# Side-chain edits in a nanobody designed against phosphoribosyl-AMP cyclohydrolase

The target, phosphoribosyl-AMP cyclohydrolase: MNKLSDYITFNSDGLVPVIAQEYKSNIVLMLAYASKEALDYTVETGKATYFSRSRNKIWCKGEESGNYQQIVDIRIDCDNDTVLYIVKLMGLKAACHTGHKSCFYTSYKENSLIENDKKLYFSPEDVYKK

The starting nanobody: EVQLLESGGGEVQPGGSLRLSCAASGFEVLYSVMSWYRQAPGKQREWVSTILVFGQTRYAESVKGRFTISRDNAKNTLYLQMSSLRAEDTAVYYCAKLVYKLSLPGPIVGSWGQGTLVTVKP

Co-folded model of the target and the binder:
């Protein structure tokens, strides 16, 4: 009985925070949550899978579109209550629904929020139009 | 394009050993769920072994303790080391890349190799 999920300290909602980080570049891509089922599916398939709190169900990011996150490594923090997915970005190679590589494309500078990465790997209108 | 090319089949005496190889192209074996299947004459294709992305291995009960699945990332190659071979192991052996979907209860085979024949002499 040595599943990854057996070692995790889940919060009161049965979830663990998960950080996705790009393999080699070390760019932090996004933060999301995973249930036991999402972690088990991730380990089984090698595709990063999360729990959508808004939809109340597991979600394999990009499974239908081909823009998935291929798992290279999974790491656990020192008290087992945060998970790190080291991933390769597949397909259009963007982790954020806005088309950015990373969801962390806005900086706080001089009392304002400033977009620090304007490169789009796809147009949201072209992908989500319909 | 995904391609899988098996080799290493042949004739062997009972109790003997063979190592099958599956050279892969178009994807990385290291980051894929890979399996071996086999098909004996007149029978349905049956699952033999799977290796998961994190190196966990699974085996059909009929081959446990005799077969070992492994991979070599530098050569992008999947292996099946077969030992203590028996007549009932005679089959065409197939390399397979598995695909998962949340809507399905388990994986399906996304790509097959051409197969390599293993014959264990009576």
């Amino acid at each position: 009985m040595n599943k990854l999920s057996d070692y995790i300290t889940f919060n009161s909602d049965g979830l663990v925070p998960v950080i996705a980080q790009e393999y080699k570049s070390n760019i932090v891509l996004m933060l999301a949550y995973a249930s036991k089922e999402a972690l088990d599916y991730t380990v089984e398939t090698g595709k990063a899978t999360y729990f959508s709190r808004s939809r109340n169900k597991i979600w394999c990011k990009g499974e239908e579109s081909g823009n998935y996150q291929q798992i290279v490594d999974i790491r656990i923090d020192c008290d087992n209550d945060t998970v790190l997915y080291i991933v390769k970005l597949m397909g259009l190679k963007a982790a954020c629904h806005t088309g950015h590589k990373s969801c962390f494309y806005t900086s706080y500078k001089e009392n304002s929020l400033i977009e620090n990465d304007k490169k789009l790997y796809f147009s949201p209108e072209d992908v989500y139009k319909k | 394009e995904v391609q899988l090319l098996e080799s290493g089949g042949g004739e062997v005496q009972p109790g003997g050993s063979l190592r099958l190889s599956c050279a892969a192209s178009g994807f990385e074996v290291l980051y894929s769920v890979m399996s071996w299947y086999r098909q004996a004459p007149g029978k349905q294709r049956e699952w033999v072994s799977t290796i998961l992305v994190f190196g966990q291995t699974r085996y059909a009960e009929s081959v446990k303790g005799r077969f070992t699945i492994s991979r070599d990332n530098a050569k992008n190659t999947l292996y099946l080391q077969m030992s203590s071979l028996r007549a009932e192991d005679t089959a065409v052996y197939y390399c397979a890349k598995l695909v998962y979907k949340l809507s399905l209860p388990g994986p399906i085979v996304g790509s097959w190799g051409q197969g390599t024949l293993v014959t264990v002499k009576p």

Numbering runs sequentially along each chain and follows no antibody scheme. The site on the target comprised a helix (Y41, V43, E44, T45), loop residues G46 and E63, and strand residues I58, C60, Q70 to I74 and K88. The binder's CDR1 lay against target Q70, V72, K88 and T45, while CDR2 covered the end of the helix along with I71 and I74. CDR3 ran from the helix toward target I58 and E63.

Structures and binding changes alike were computed, not measured in the laboratory. Each round edited the best binder so far, called the template, and was compared with it.

## Round 1: Y31→H + Y100→G

In CDR1, Y31 rested against target Q70, V72 and K88. In CDR3, Y100 covered target Y41, E44 and T45 and hydrogen-bonded to E44. With both replaced, computed binding went down sharply, and the variant could not be placed reliably on the target. Glycine removed a whole ring from the helix contact, a plausible cause, although the edits were not separated.

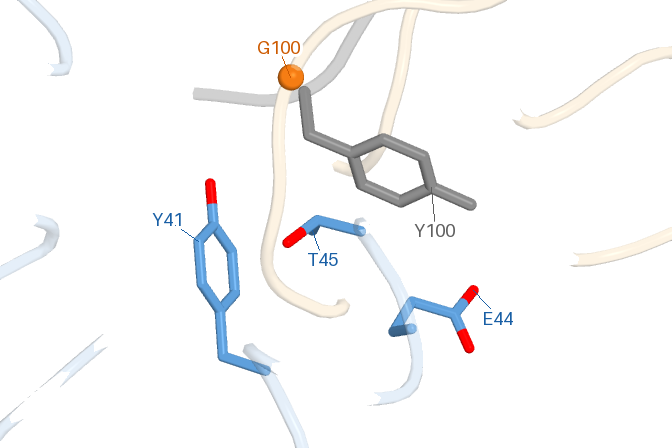
Y100→G overlaid on the earlier pose near target Y41, E44 and T45, with the old side chain in gray, the new residue in orange and target residues in blue. These views use one predicted model apiece and draw its polar contacts as dashes; the discussion ignores those that don't recur across predictions.

## Round 2: Y100→N + K101→R

Y100 lay on the target helix, and its neighbor K101 made a backbone hydrogen bond with target Y41. The variant was expected to be a far weaker binder, and its position was uncertain. Arginine preserved lysine's charge, so suspicion fell mainly on asparagine, which was too small to cover the same surface as tyrosine.

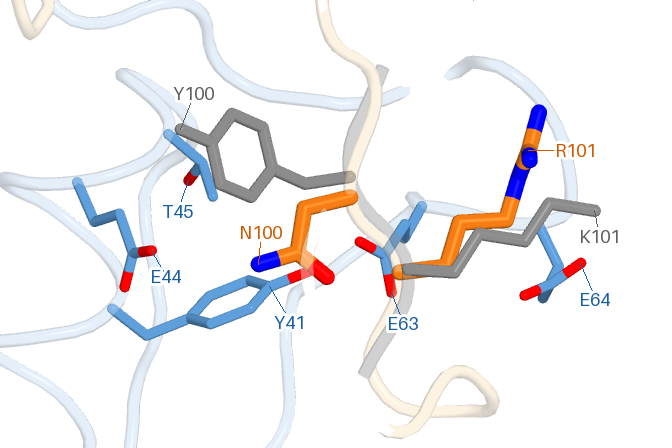
Y100→N + K101→R beside target Y41, E44, T45, E63 and E64.

## Round 3: V53→N + F54→R

In CDR2, V53 sat against target G46, and F54 met the nonpolar target residues V43, I71 and I74. The pair was predicted to be very harmful, leaving no dependable model of the complex. Burying an amide and a charge against these surfaces probably meant shedding water with little compensation, though either edit could have dominated.

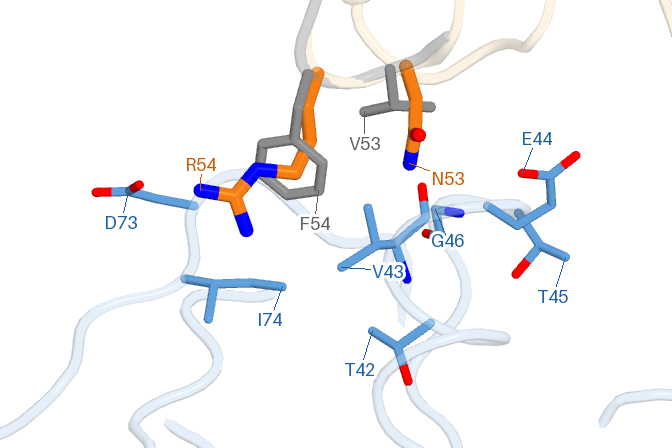
V53→N + F54→R overlaid on the earlier pose, with target V43, G46 and I74.

## Round 4: Y31→G

This edit removed the ring that lay across target Q70, V72 and K88. The variant was predicted to bind more weakly, so the starting design remained the template. No clear binding arrangement emerged, suggesting that this template relied on the ring to help seat CDR1.

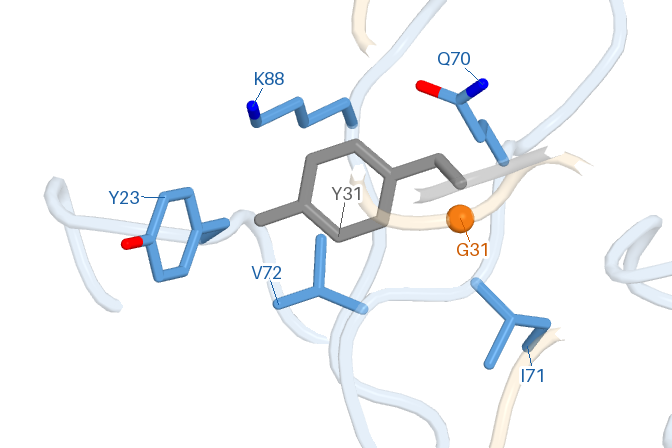
Y31→G near target Q70, V72 and K88.

## Round 5: S32→N + L52→T

S32 in CDR1 had no consistent target contact, and L52 in CDR2 only grazed target E44. Computed binding went up, and the variant became the template. N32 brushed target Q70, T52 still grazed target E44, and the binder's K101 gained contact with target E63. Such light contacts did not clearly explain the gain, and neither edit could be credited alone.

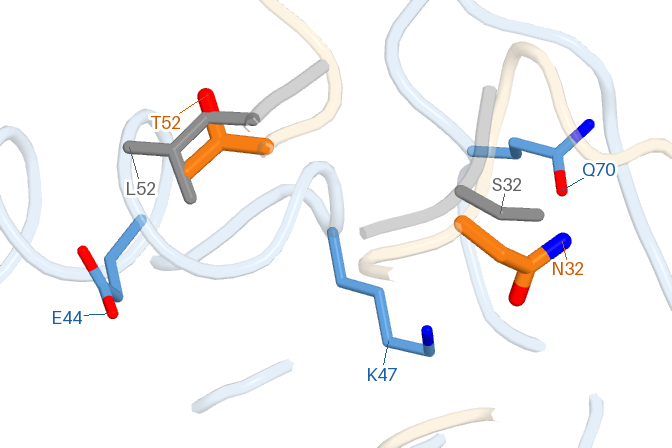
S32→N + L52→T with target E44, K47 and Q70.

## Round 6: Y31→F

The tyrosine facing target Q70, V72 and K88 lost its hydroxyl. The edit was predicted to be harmless but offered no advantage, and it was not kept. Phenylalanine touched the same residues, which implied that the hydroxyl contributed little.

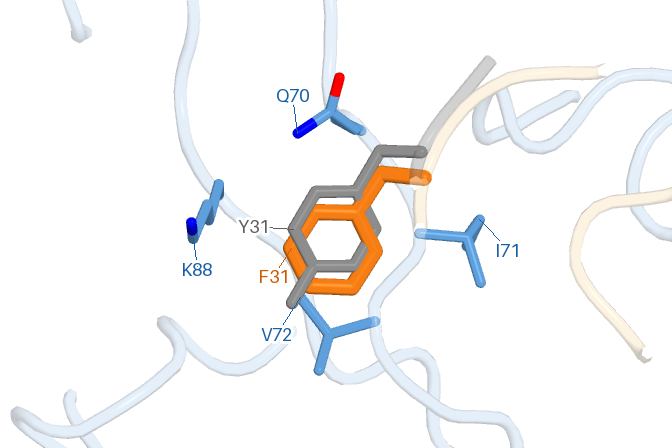
Y31→F beside target Q70, I71, V72 and K88.

## Round 7: F54→Y + Y100→E

F54 occupied the target's V43, I71 and I74 patch, while Y100 lay on target E44 and T45 and hydrogen-bonded to E44. The variant was predicted to bind far more weakly and had no trustworthy placement. Either edit could have been responsible: one brought a hydroxyl to a nonpolar patch, and the other swapped a ring for a negative charge next to a target glutamate.

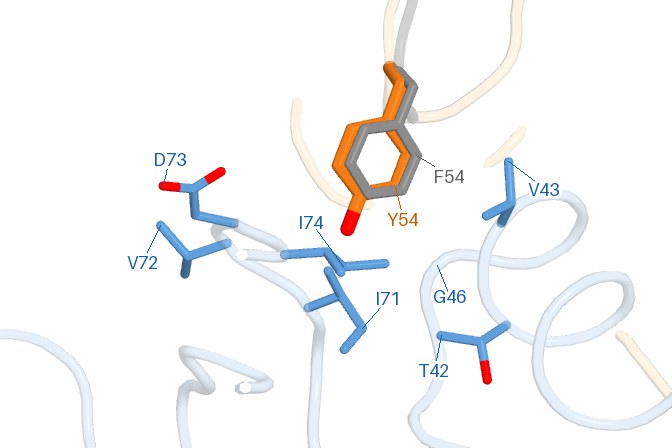
F54→Y overlaid on the earlier pose, near target V43, I71 and I74.

## Round 8: F54→L + V99→E

F54 contacted target V43, I71 and I74, whereas V99 in CDR3 had no regular partner on the target. The result was expected to be a stronger binder, and both edits entered the template. L54 touched target V43 and I74 but not I71, and E99 made no lasting contact. A smaller hydrophobic side chain apparently sufficed for the patch, but whether the gain came from its fit or indirectly from the glutamate was unresolved.

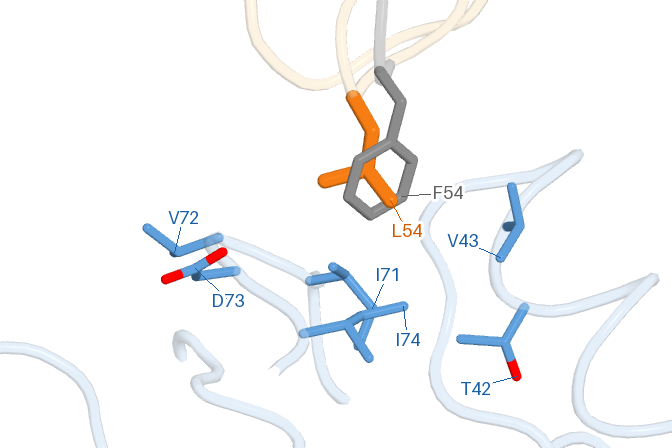
F54→L with target V43, I71 and I74.

## Round 9: Y31→F + L102→F

Y31 lay on target Q70, V72 and K88. In CDR3, L102 nestled among target Y41, I58, W59, C60 and E63, with backbone hydrogen bonds to Y41 and E63. Computed binding went down, and the template stood.

F31 kept its contacts and added a backbone hydrogen bond to target Q70. F102 retained its backbone bonds but packed against only target Y41 and I58. The binder's K101 lost its bond to target Y41 and its contact with E63, although Y100 gained a backbone bond to target K47. Since Y31→F alone had appeared neutral, the likelier cause was a rigid ring fitting poorly at position 102 and shifting CDR3.

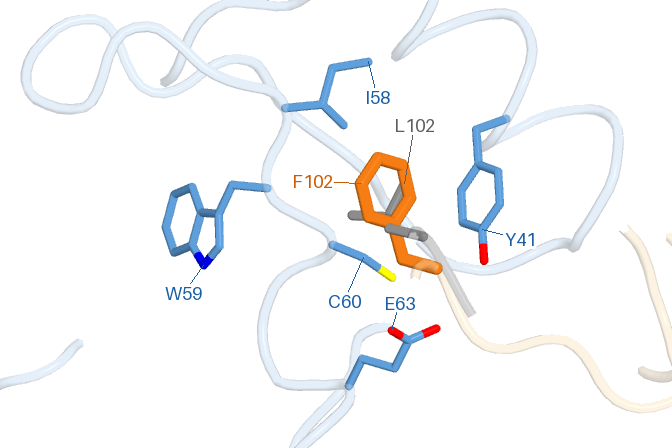
L102→F among target Y41, I58, W59, C60 and E63.

## Round 10: V33→Y + L102→V

V33 in CDR1 touched target T45, and L102 filled the space by target Y41, I58, W59, C60 and E63. Together the edits were predicted to be very harmful, and the complex could not be modelled with confidence. Tyrosine may have crowded the helix, or valine may have left a gap; this round alone could not distinguish the two.

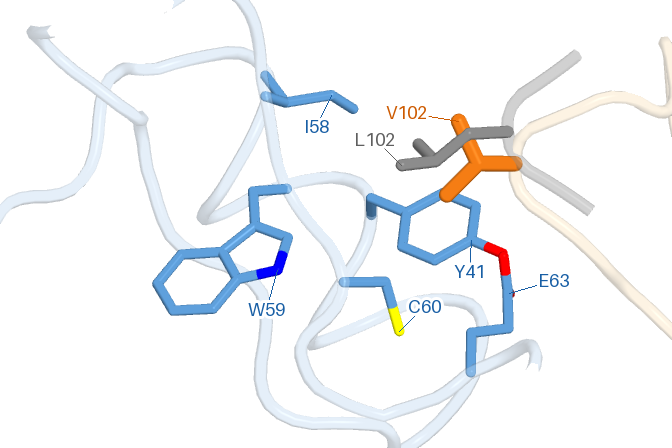
L102→V near target Y41, I58, W59, C60 and E63.

## Round 11: Q56→I

Q56 in CDR2 made only glancing contact with target V43. The variant was predicted to bind more tightly and became the template. I56 touched that valine just as lightly, so the contacts did not account for the gain. A nonpolar side chain may simply have suited the rim of the hydrophobic patch better than an amide.

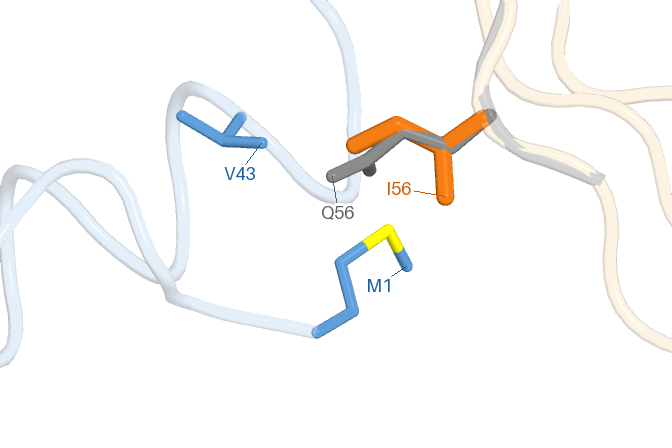
Q56→I with target M1 and V43.

## Round 12: Y31→G

In this template, Y31 rested on target Q70, V72 and K88 and made a backbone hydrogen bond to Q70. Without its side chain, computed binding was essentially unchanged, and the edit was not adopted. G31 merely skimmed target Q70. The contrast with round 4 suggested that the intervening edits had made the interface less dependent on this ring.

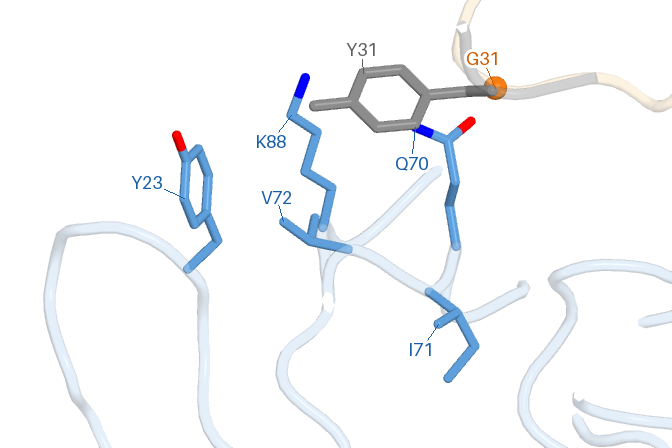
Y31→G beside target Y23, Q70, V72 and K88.

## Round 13: V53→H

V53 sat on target G46, just past the helix. With histidine there, the design was expected to be a far weaker binder, and no reliable arrangement was found. Glycine lets a partner approach the backbone closely, so a space that suited compact valine probably could not accept a larger, more polar ring.

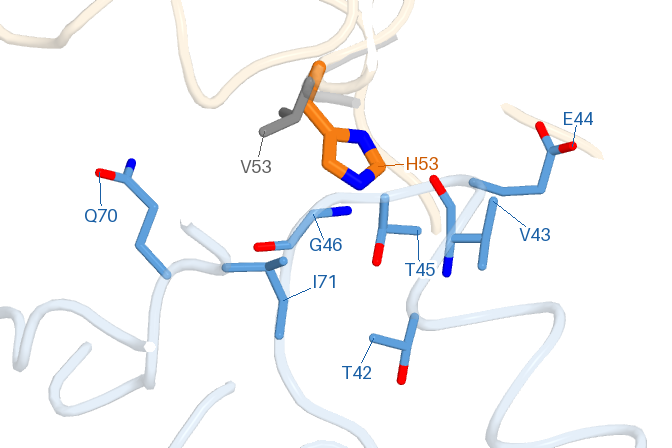
V53→H near target T45, G46, Q70 and I71.

## Round 14: Y31→F + K101→R

Y31 contacted target Q70, V72 and K88, with a backbone hydrogen bond to Q70, and K101 had a backbone bond to target Y41. Computed binding held about level, and the template was retained. F31 kept the packing but lost the hydrogen bond. R101 kept its backbone bond, touched target E63 and formed a salt bridge with target E64. That bridge brought no evident benefit, perhaps because water competes well for surface charges.

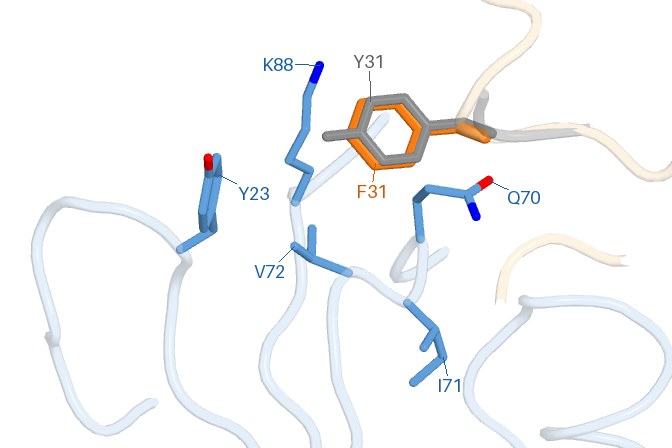
Y31→F with target Y23, Q70, V72 and K88.

## Round 15: Y31→S + V53→H

These edits replaced the ring over target Q70, V72 and K88 and the valine against target G46. Computed binding fell steeply, and the binder's placement was unresolved. V53→H had done as much alone, while this template had tolerated glycine at position 31, so histidine was the probable cause.

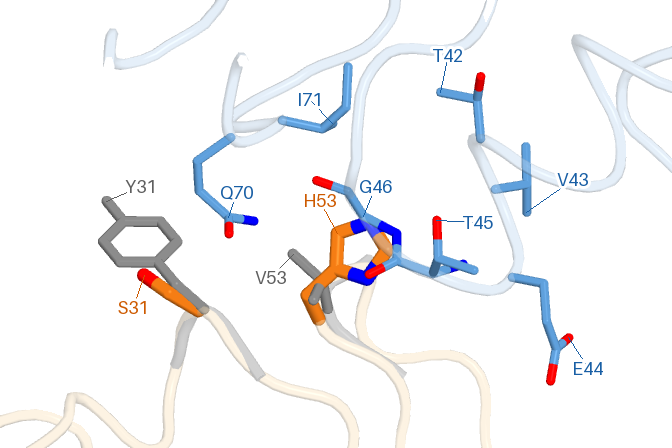
Y31→S + V53→H overlaid on the earlier pose, with target T45, G46, Q70 and I71.

## Round 16: T52→L + L102→V

T52, here returned to its starting identity, had lightly touched target V43 and E44. L102 contacted target Y41, I58, W59, C60 and E63. The pair was predicted to be helpful, and both edits were carried forward.

L52 made the same light contacts as threonine. V102 preserved the backbone hydrogen bonds to target Y41 and E63 and all the packing except that on W59, while the binder's L54 lost contact with target V43. The contacts did not explain the gain, and neither edit was isolated. Valine was evidently acceptable at position 102, however, which pointed to V33→Y as the likely problem in round 10.

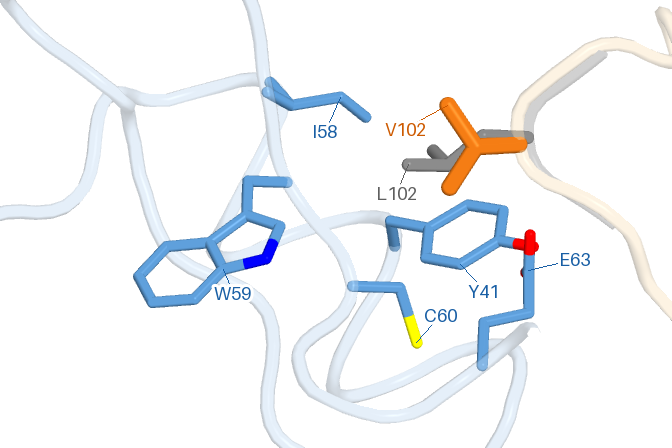
L102→V beside target Y41, I58, W59, C60 and E63.

## Round 17: Y100→K

Y100 lay against target E44 and T45 and hydrogen-bonded to E44. The lysine variant was predicted to bind far more weakly. K100 touched target Y41 and T45 and made a backbone bond to Y41, but did not engage E44 despite their opposite charges.

Elsewhere, the binder's E28 lost its salt bridge with target K88, Y31 left target V72, and V102 left target C60, although K101 gained contact with target E63. These scattered changes suggested that the tyrosine helped position the whole binder.

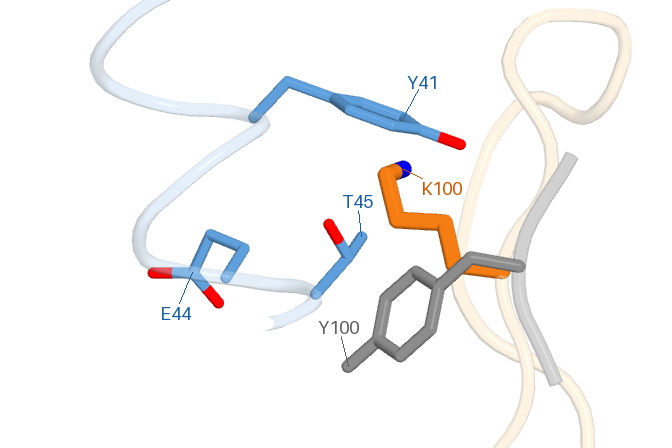
Y100→K with target Y41, E44 and T45.

## Round 18: L30→R + Y100→H

L30 in CDR1 had no persistent target contact, and Y100 held target E44 and T45. Computed binding dropped greatly, leaving the template unchanged. R30 also found no steady partner, while H100 touched target Y41 and T45 without bonding to E44. The binder's V102 lost its packing against target C60 and E63. Histidine was the likelier cause, its shorter ring apparently unable to reproduce tyrosine's reach.

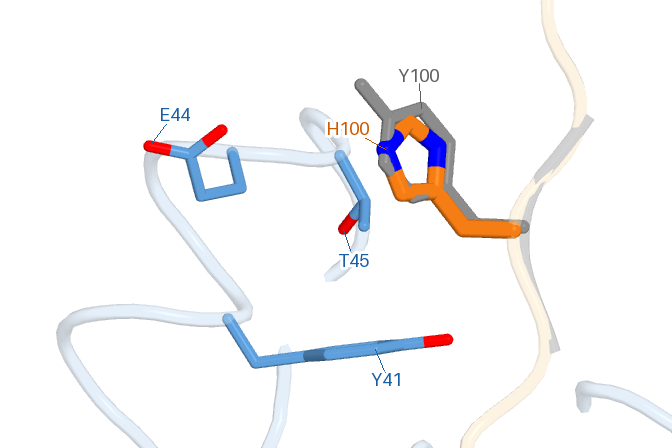
Y100→H near target Y41, E44 and T45.

## The highest-ranked design

The best design in the series came from round 16: EVQLLESGGGEVQPGGSLRLSCAASGFEVLYNVMSWYRQAPGKQREWVSTILVLGITRYAESVKGRFTISRDNAKNTLYLQMSSLRAEDTAVYYCAKLEYKVSLPGPIVGSWGQGTLVTVKP

It differed from the start by S32→N + F54→L + Q56→I + V99→E + L102→V. It was predicted to bind far more tightly than the start, with a confidently modelled interface. Of these edits, only Q56→I had been assessed alone.

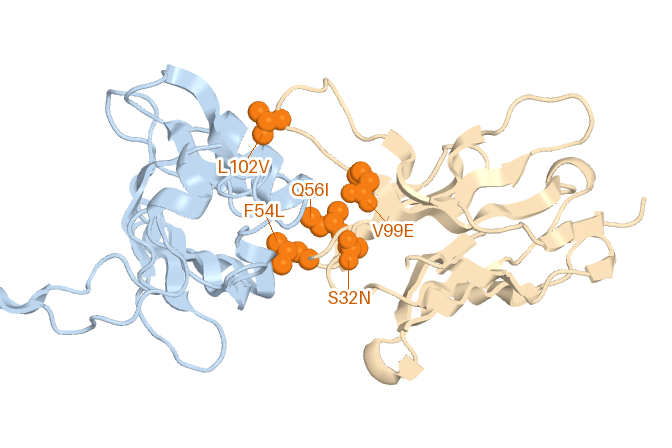
The whole final complex, with the target in pale blue, the binder in pale orange and side chains that differ from the start as orange spheres.

## What this target wants from a binder

The predictions favored a close fit around the end of the target helix. Binder position 100 did best as tyrosine, lying on target E44 and T45 and hydrogen-bonding to E44. Position 53 did best as valine against target G46, and valine at 33 appeared to suit target T45.

On either side, the predictions favored modest aliphatic side chains: leucine at binder position 54 against target I71 and I74, isoleucine at 56 near target V43, and valine or leucine at 102 against target Y41, I58, C60 and E63. Backbone hydrogen bonds from binder positions 101 and 102 tied CDR3 to the target. Binder E28 and R58 formed salt bridges with target K88 and E44, respectively, though neither was edited to test its worth. Binder position 31 accepted phenylalanine and, in a later template, even glycine.

The clearest things to avoid were lysine at binder position 100 and histidine at 53, each predicted to be very harmful alone. Paired edits argued, less directly, against the other replacements tried at those positions, against bulky rings at 33 or 102, and against arginine or tyrosine at 54.